# Mutations in a minibinder directed at a CarD-like domain

The starting design was a 74-residue minibinder modelled against a CarD-like/TRCF RNAP-interacting domain-containing protein from Jeotgalibaca, of which the target sequence may represent a single domain.

Target sequence: MYQVEDYIIYGNEGVCQIEAIEMLDLLKSGKEKAYYVLQPVYRNGTVYTPVDTKVFMRHVITEEAANDLIDQMPSIRAEASGPTNASILKNKYTAAIQENNATDLIQLIKSIYKKAAIAQEKNKKMGQTDKFFLRKSEDLLYGELAVALDMPRNRVRDHVEQRLADLARK

Starting design: MEDILELIKELLQKVAEELKRNPDDMEISIIVEEEEDDDGKVKGIHIVIYVFIDGNGRYIVRDKKIFPFHRELR

Predicted starting complex, target first:
């Protein structure tokens, strides 16, 4: 059971904060049910979901776990290039995001950047599928890290780079 | 806020009628997104409704985009 003010990951919506737990009769059945009222952190809107929802939910990781994850980023290997068919590629990236796992997100992000670097050496642009999933994956990862580390999302990339640079000097 | 909740209830009645199912047999999750213009004013809303209708996690998505958003639309 999650508590009011908890930060959680909700499905593909990313980071939300639980604003309230309310008894609602949304179907006008005469029976109220308990709902979480969620506020997405990075967009205007509201989510209403039953407390026993089948949609994926978990707490945002702790600051300690976030720092450990950052320290592990260099050791997470980018995959070799995958399928070139856009539909197959989209399905692979979708499945990776649906794992709701930060390590898998990092692997995906690193793999897309590696693919983009190779394409740039050949004066080719990044494909639209790669652009979309890179943005989606970074929004999810950096959004969670920002909350876990209590900093603005736009500061997370510089923070990660600085931490990794500091570790490399040791 | 209350106006959006009443709109949600009306949409759910239509979904329940369309599916011809007992509302108590459905799990409903609702995502409300607000669209803003360049001045930060809400110009429209997008309501996405997830209806889980069996134990295998199958669901039906109904969405509606209201543009422009104002009180007459409820």
């Amino acid at each position: 059971m999650y508590q009011v003010e908890d930060y959680i990951i909700y499905g593909n919506e990313g980071v939300c904060q639980i604003e309230a737990i309310e008894m609602l009769d949304l179907l006008k059945s005469g029976k109220e049910k308990a709902y979480y009222v969620l506020q997405p952190v990075y967009r205007n809107g509201t989510v209403y979901t039953p407390v026993d929802t089948k949609v994926f939910m978990r707490h945002v990781i702790t600051e300690e776990a976030a720092n450990d994850l950052i320290d592990q980023m260099p050791s997470i290997r980018a995959e070799a290039s995958g399928p070139t068919n856009a539909s197959i590629l989209k399905n692979k990236y979708t499945a990776a995001i649906q794992e709701n796992n930060a390590t898998d997100l990092i692997q995906l992000i690193k793999s897309i950047y590696k693919k983009a670097a190779i394409a740039q050496e050949k004066n080719k642009k990044m494909g639209q599928t790669d652009k979309f999933f890179l943005r989606k994956s970074e929004d999810l990862l950096y959004g969670e890290l920002a909350v876990a580390l209590d900093m603005p999302r736009n500061r997370v990339r510089d923070h990660v780079e600085q931490r990794l640079a500091d570790l490399a000097r040791k | 806020m209350e106006d959006i909740l009443e709109l949600i209830k009306e949409l759910l009645q239509k979904v329940a009628e369309e599916l011809k199912r007992n509302p108590d047999d459905m799990e409903i999750s609702i995502i409300v997104e607000e669209e803003e213009d360049d001045d930060g004013k809400v110009k429209g809303i997008h309501i996405v409704i997830y209806v889980f209708i069996d134990g295998n996690g199958r669901y039906i998505v109904r969405d509606k985009k209201i543009f422009p958003f104002h009180r007459e639309l409820r």

The binder's first strand lay alongside a target strand, with backbone hydrogen bonds joining its Ile30, Val32 and Glu34 to target Tyr48, Thr46 and Asn44, respectively. Its first helix rested Leu5 and Ile8 on target Tyr48, while Lys9 and Leu12 met the target loop from Leu26 to Lys28. Phe52, on its second strand, lay against target Lys54 and Val55.

All structures and binding effects described here were computed, not measured. Each trial was compared with the best design up to that point, termed the reference.

## Trial 1: N56E

The N56E variant showed better predicted binding and became the reference. Neither asparagine nor glutamate at this binder loop position made lasting contact with the target, so the contacts did not explain the gain.

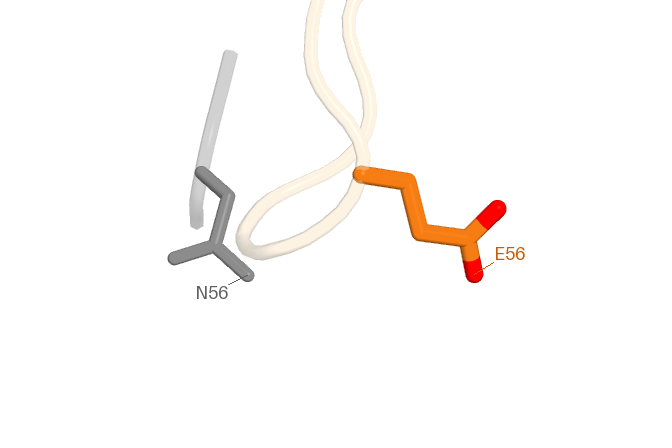
N56E, with the old binder overlaid on the new pose and no target residue near enough to draw; close-ups show old side chains in gray, new ones in orange and target residues in blue. Throughout, dashed lines are the polar contacts of just the one model drawn; the description keeps to bonds found in a majority of the models.

## Trial 2: K9Q

The model suggested that K9Q left affinity about where it was. Glutamine preserved the helix's packing against target Leu26 and Lys28 and added a hydrogen bond to the backbone of target Asp25. That bond brought no evident benefit, and Lys9 was retained.

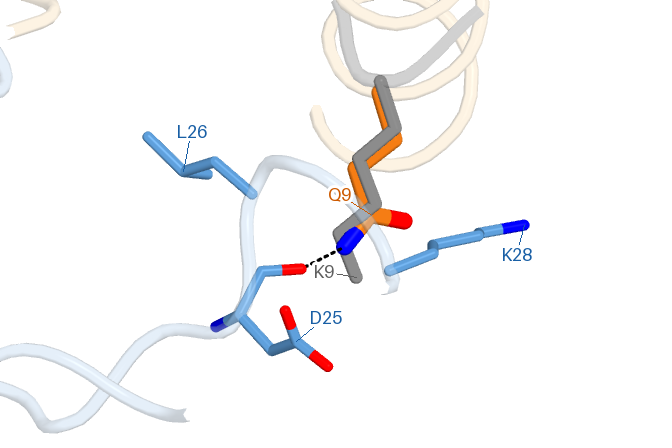
K9Q with target Asp25, Leu26 and Lys28.

## Trial 3: Q13E, M26D and E33W

Together, Q13E, M26D and E33W severely impaired predicted binding and were discarded. In the helix, Glu13 formed a salt bridge with target Lys28, which glutamine had only grazed. On the first strand, Asp26 lost methionine's slight contact with target Leu27, while Trp33 lay against target Arg43 as glutamate had. These modest changes did not explain the loss, and no single mutation could be blamed.

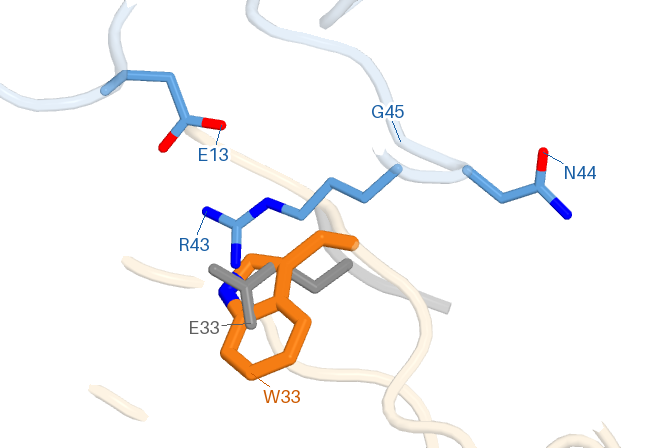
E33W with target Glu13, Arg43, Asn44 and Gly45.

## Trial 4: I28Q

Modelled binding under I28Q was greatly impaired, and the reference stood. Isoleucine on the first strand had lightly touched target Tyr35, Tyr48 and Pro50, whereas glutamine leaned on target Leu27. Binder Val32 gained contact with target Tyr48, but binder Glu34 lost its backbone bond to target Asn44. A polar amide in these largely nonpolar surroundings may have disturbed the strand pairing.

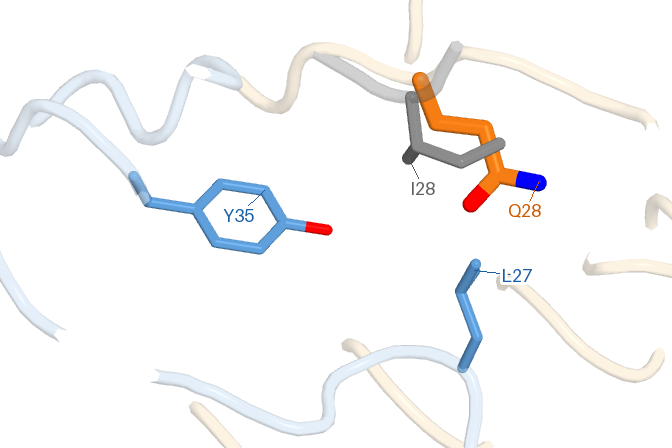
I28Q with target Leu27 and Tyr35.

## Trial 5: L12E, E34K and F52L

With L12E, E34K and F52L, predicted binding fell steeply, and none was kept. Glu12 gave up leucine's packing on target Leu26, and Leu52 merely brushed target Val55, where phenylalanine had rested on target Lys54. Lys34 maintained the backbone bond to target Asn44. Binder Ile30 reached target Leu26 as binder Lys9 left it. Reduced nonpolar contact was a plausible cause, although the mutations were not separated.

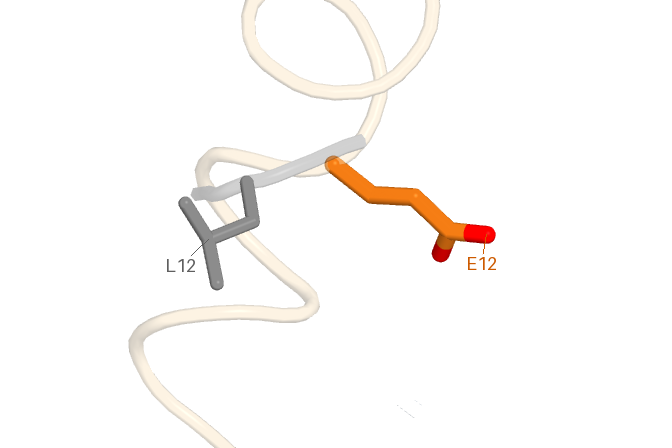
L12E, with the old binder overlaid on the new pose and no target residue close enough to appear.

## Trial 6: E33Q

Recognition of the target was predicted to continue essentially unaltered after E33Q, which was not adopted. Glutamine lay against target Arg43 just as glutamate had, suggesting that a negative charge here offered little net advantage, despite the neighbouring arginine.

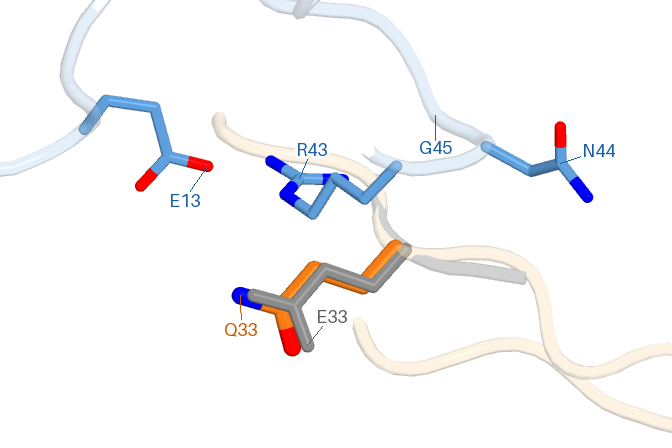
E33Q with target Glu13, Arg43, Asn44 and Gly45.

## Trial 7: S29D, I30V and E33N

The variant combining S29D, I30V and E33N showed better predicted binding and became the reference. Asp29 kept serine's hydrogen bonds to target Tyr10 and Thr49, added one to target Thr53, and fitted against target Thr49 and Val55. Val30 preserved both backbone pairing and packing with target Tyr48. Asn33 hydrogen-bonded to target Arg43, which glutamate had simply lain against.

Nearby, binder Ile31 gained contact with target Tyr10, while binder Glu27 lost its bonds to target Thr53 and Lys54 and approached the like-charged target Asp52. A carboxylate is well suited to accepting bonds from clustered hydroxyl groups, but the gain could be credited only to the three mutations together.

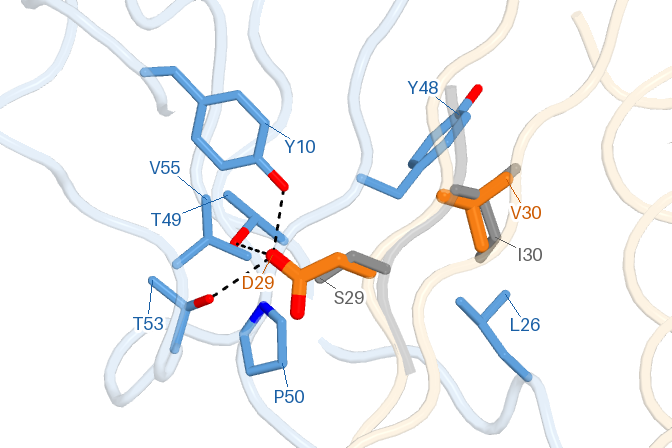
S29D and I30V with target Tyr10, Leu26, Tyr48, Thr49, Pro50, Thr53 and Val55.

## Trial 8: E27K, N33S and E34K

The model suggested that E27K, N33S and E34K left affinity far lower, and they were set aside. Lys27 had no lasting target contact, shedding both glutamate's salt bridge to target Lys54 and its proximity to target Asp52. Ser33 still bonded to target Arg43, but the backbone of Lys34 bonded to target Arg43 and Thr46 instead of Asn44. The pose shifted, and binder Leu5 and Ile8 left target Tyr48. The altered strand pairing may have been responsible, though no mutation was isolated.

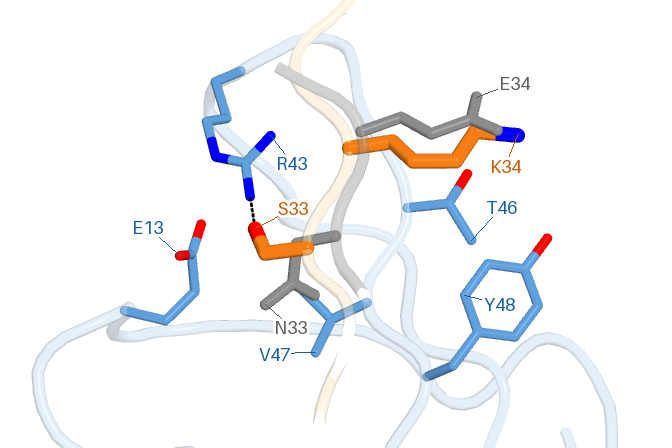
E34K and N33S with target Glu13, Arg43, Thr46, Val47 and Tyr48, the old binder overlaid on the new pose.

## Trial 9: V30L

V30L gave a much poorer binder in the model and was rejected. Leucine touched target Leu26 but lost valine's backbone bond and packing with target Tyr48. Binder Ile8 also left that tyrosine, although binder Val32 reached it. Both valine and isoleucine had supported the pairing, suggesting that this position needed a β-branched side chain, a shape that favours strands.

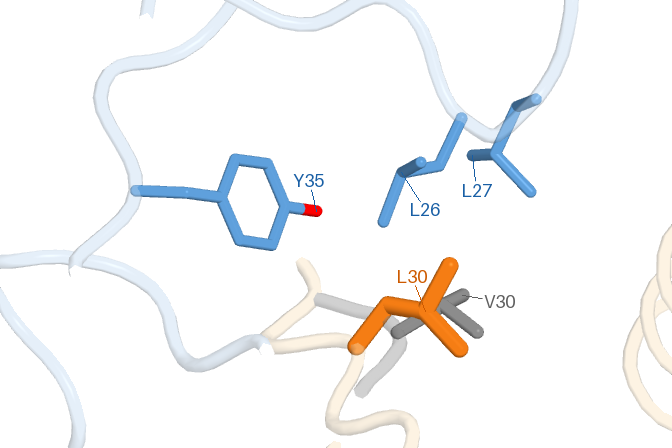
V30L with target Leu26, Leu27 and Tyr35, the old binder overlaid on the new pose.

## Trial 10: I8S, I28F and N33D

Predicted binding under I8S, I28F and N33D was roughly preserved, and the reference was unchanged. Ser8 and Phe28 lost the isoleucines' contacts with target Tyr48 and Leu27, respectively. Asp33 replaced asparagine's hydrogen bond to target Arg43 with a salt bridge and touched target Val47, but lay near the like-charged target Glu13. Because the binder adopted a different pose, the result did not show that each mutation was harmless in the previous one.

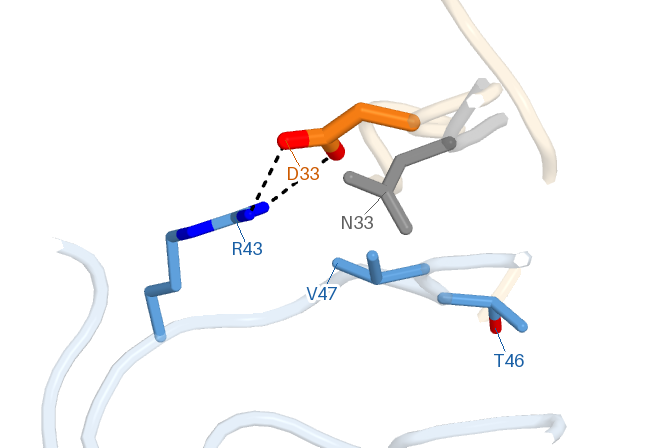
N33D with target Arg43, Thr46 and Val47, the old binder overlaid on the new pose.

## Trial 11: E6L

Computed binding was flat with E6L, which was not carried forward. Glutamate had only skimmed target Lys28, and leucine made no persistent contact, so this helix position appeared peripheral.

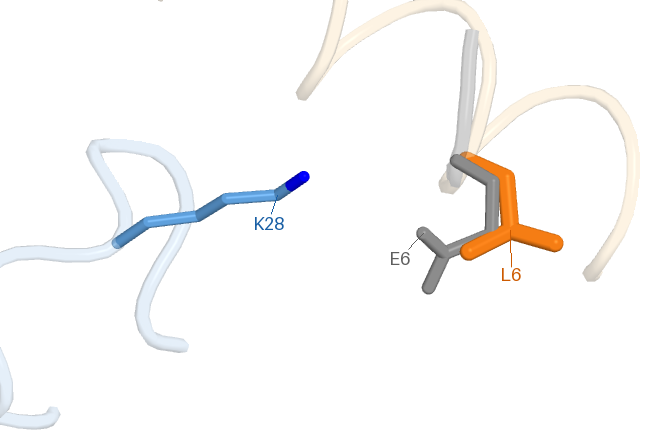
E6L with target Lys28.

## Trial 12: D29M

Recognition was predicted to deteriorate with D29M, and aspartate was kept. Methionine rested on target Tyr10 but lost the hydrogen bonds to target Tyr10, Thr49 and Thr53, while binder Ile31 lost its contact with the same tyrosine. Nonpolar packing apparently could not replace the polar network.

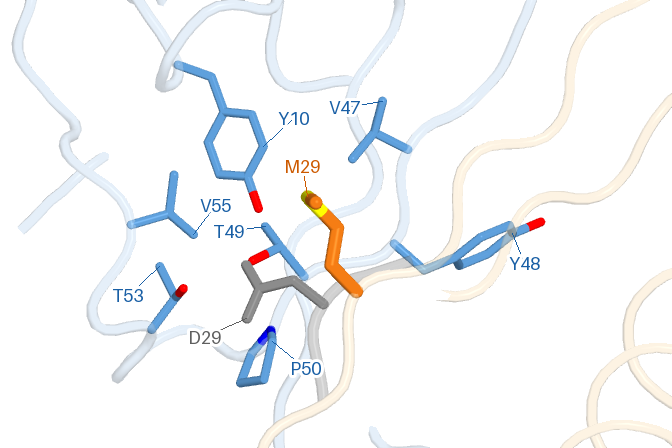
D29M with target Tyr10, Val47, Tyr48, Thr49, Pro50, Thr53 and Val55.

## Trial 13: V32Y

The V32Y variant showed essentially unchanged predicted binding and was not retained. Tyrosine kept the backbone bond to target Thr46 and added packing against target Gly45 and Thr46. The position seemed to have room for a ring, but to contribute chiefly through its backbone.

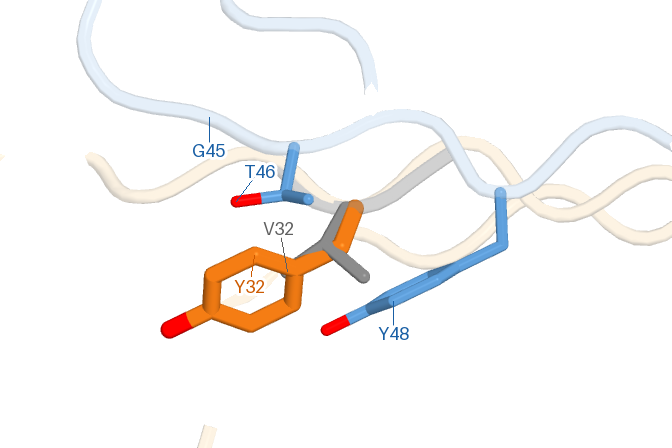
V32Y with target Gly45, Thr46 and Tyr48.

## Trial 14: I28V

The model suggested that I28V raised affinity, and this variant became the reference. Both side chains lay against target Leu27, so the contacts offered no explanation. Valine may have fitted a little better while remaining nonpolar and β-branched.

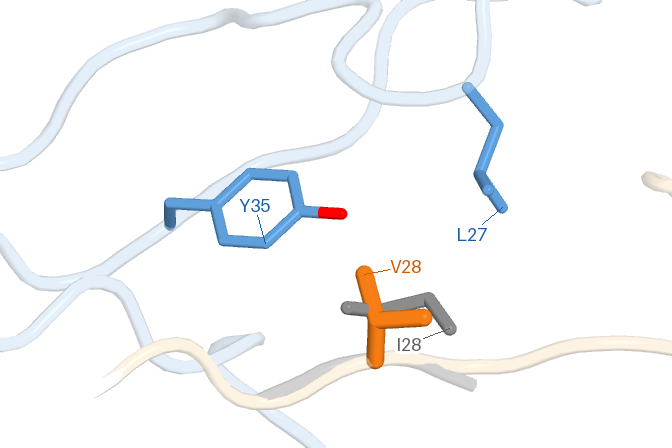
I28V with target Leu27 and Tyr35.

## Trial 15: D29Y

D29Y produced a markedly impaired binder in the model and was discarded. Tyrosine still touched target Thr49 and Val55 but made none of aspartate's hydrogen bonds. Binder Glu27, Ile31 and Phe52 also lost contact with target Pro50, Tyr10 and Val55, respectively. The ring probably crowded a site that had accommodated serine and aspartate.

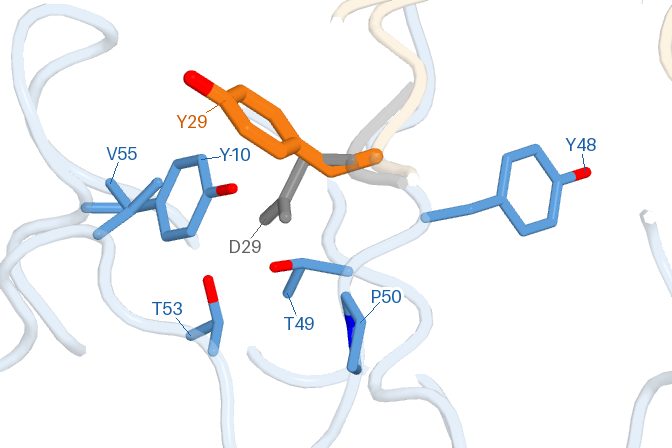
D29Y with target Tyr10, Tyr48, Thr49, Pro50, Thr53 and Val55.

## Trial 16: V28T

Predicted binding under V28T was impaired, so valine remained. Threonine kept the contact with target Leu27, while binder Phe52 left target Val55 and binder Tyr59 engaged target Lys54 and Val55. Since threonine resembles valine in shape, its hydroxyl was the likely liability, consistent with the earlier result for glutamine.

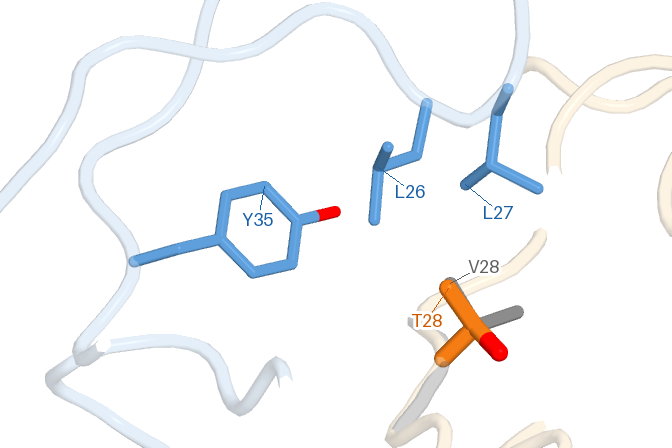
V28T with target Leu26, Leu27 and Tyr35.

## Trial 17: M26K, E27K and D29K

With M26K, E27K and D29K, predicted binding dropped sharply, and the mutations were rejected. The variant could not be placed reliably, so its contacts were unknown. The replaced residues had supplied packing on target Leu27, a salt bridge to target Lys54 and the bonds to the target's hydroxyl cluster. Lysines were probably poor substitutes, but their individual effects were unresolved.

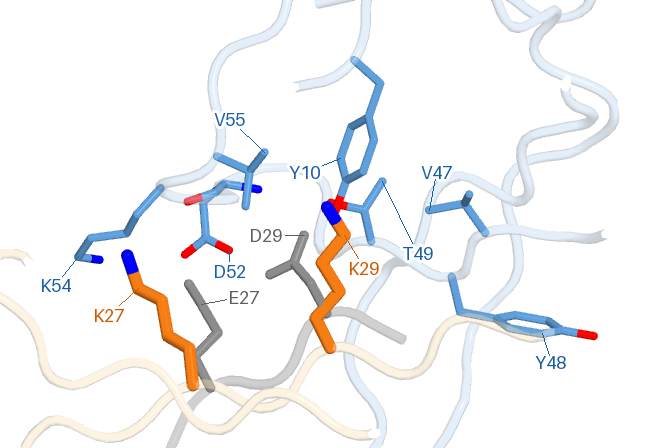
D29K and E27K with target Tyr10, Val47, Tyr48, Thr49, Asp52, Lys54 and Val55, the variant overlaid on the earlier design's pose.

## The final design and the target's preferences

The best design arose in trial 14 and carried I28V, S29D, I30V, E33N and N56E. Its predicted binding was far better than that of the starting design, and its interface was modelled with confidence.

Final design: MEDILELIKELLQKVAEELKRNPDDMEVDVIVNEEEDDDGKVKGIHIVIYVFIDGEGRYIVRDKKIFPFHRELR

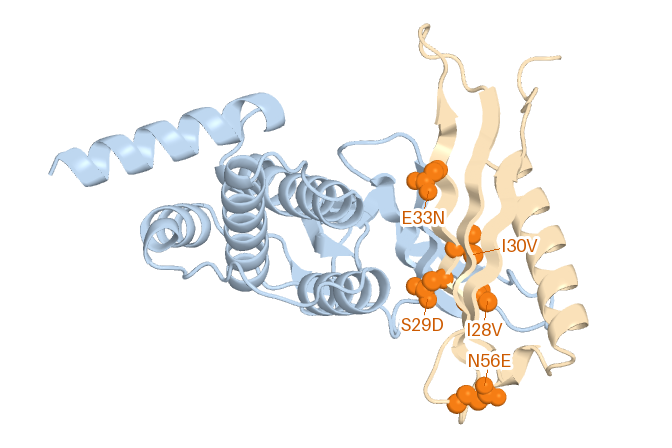
The whole final complex, with the target in pale blue, the binder in pale orange and side chains differing from the start as orange spheres.

The predictions favoured a binder strand paired through positions 30, 32 and 34 with target Tyr48, Thr46 and Asn44. Position 30 suited valine or isoleucine, and position 28 did best with valine, beside target Leu27. Position 29 called for a short hydrogen-bonding side chain, with aspartate engaging target Tyr10, Thr49 and Thr53. Positions 6, 9, 32 and 33 tolerated the single substitutions tried, and Glu56 helped for reasons the contacts did not reveal.

The best model also retained binder Leu5 and Ile8 on target Tyr48, Leu12 on the target's leucine loop, and Glu27 and Phe52 against target Lys54, although none was tested alone. The predictions argued against polar residues at binder position 28, methionine or tyrosine at 29, and leucine at 30. Lysine at 27 or 34 was also suspect, though it appeared only in combinations.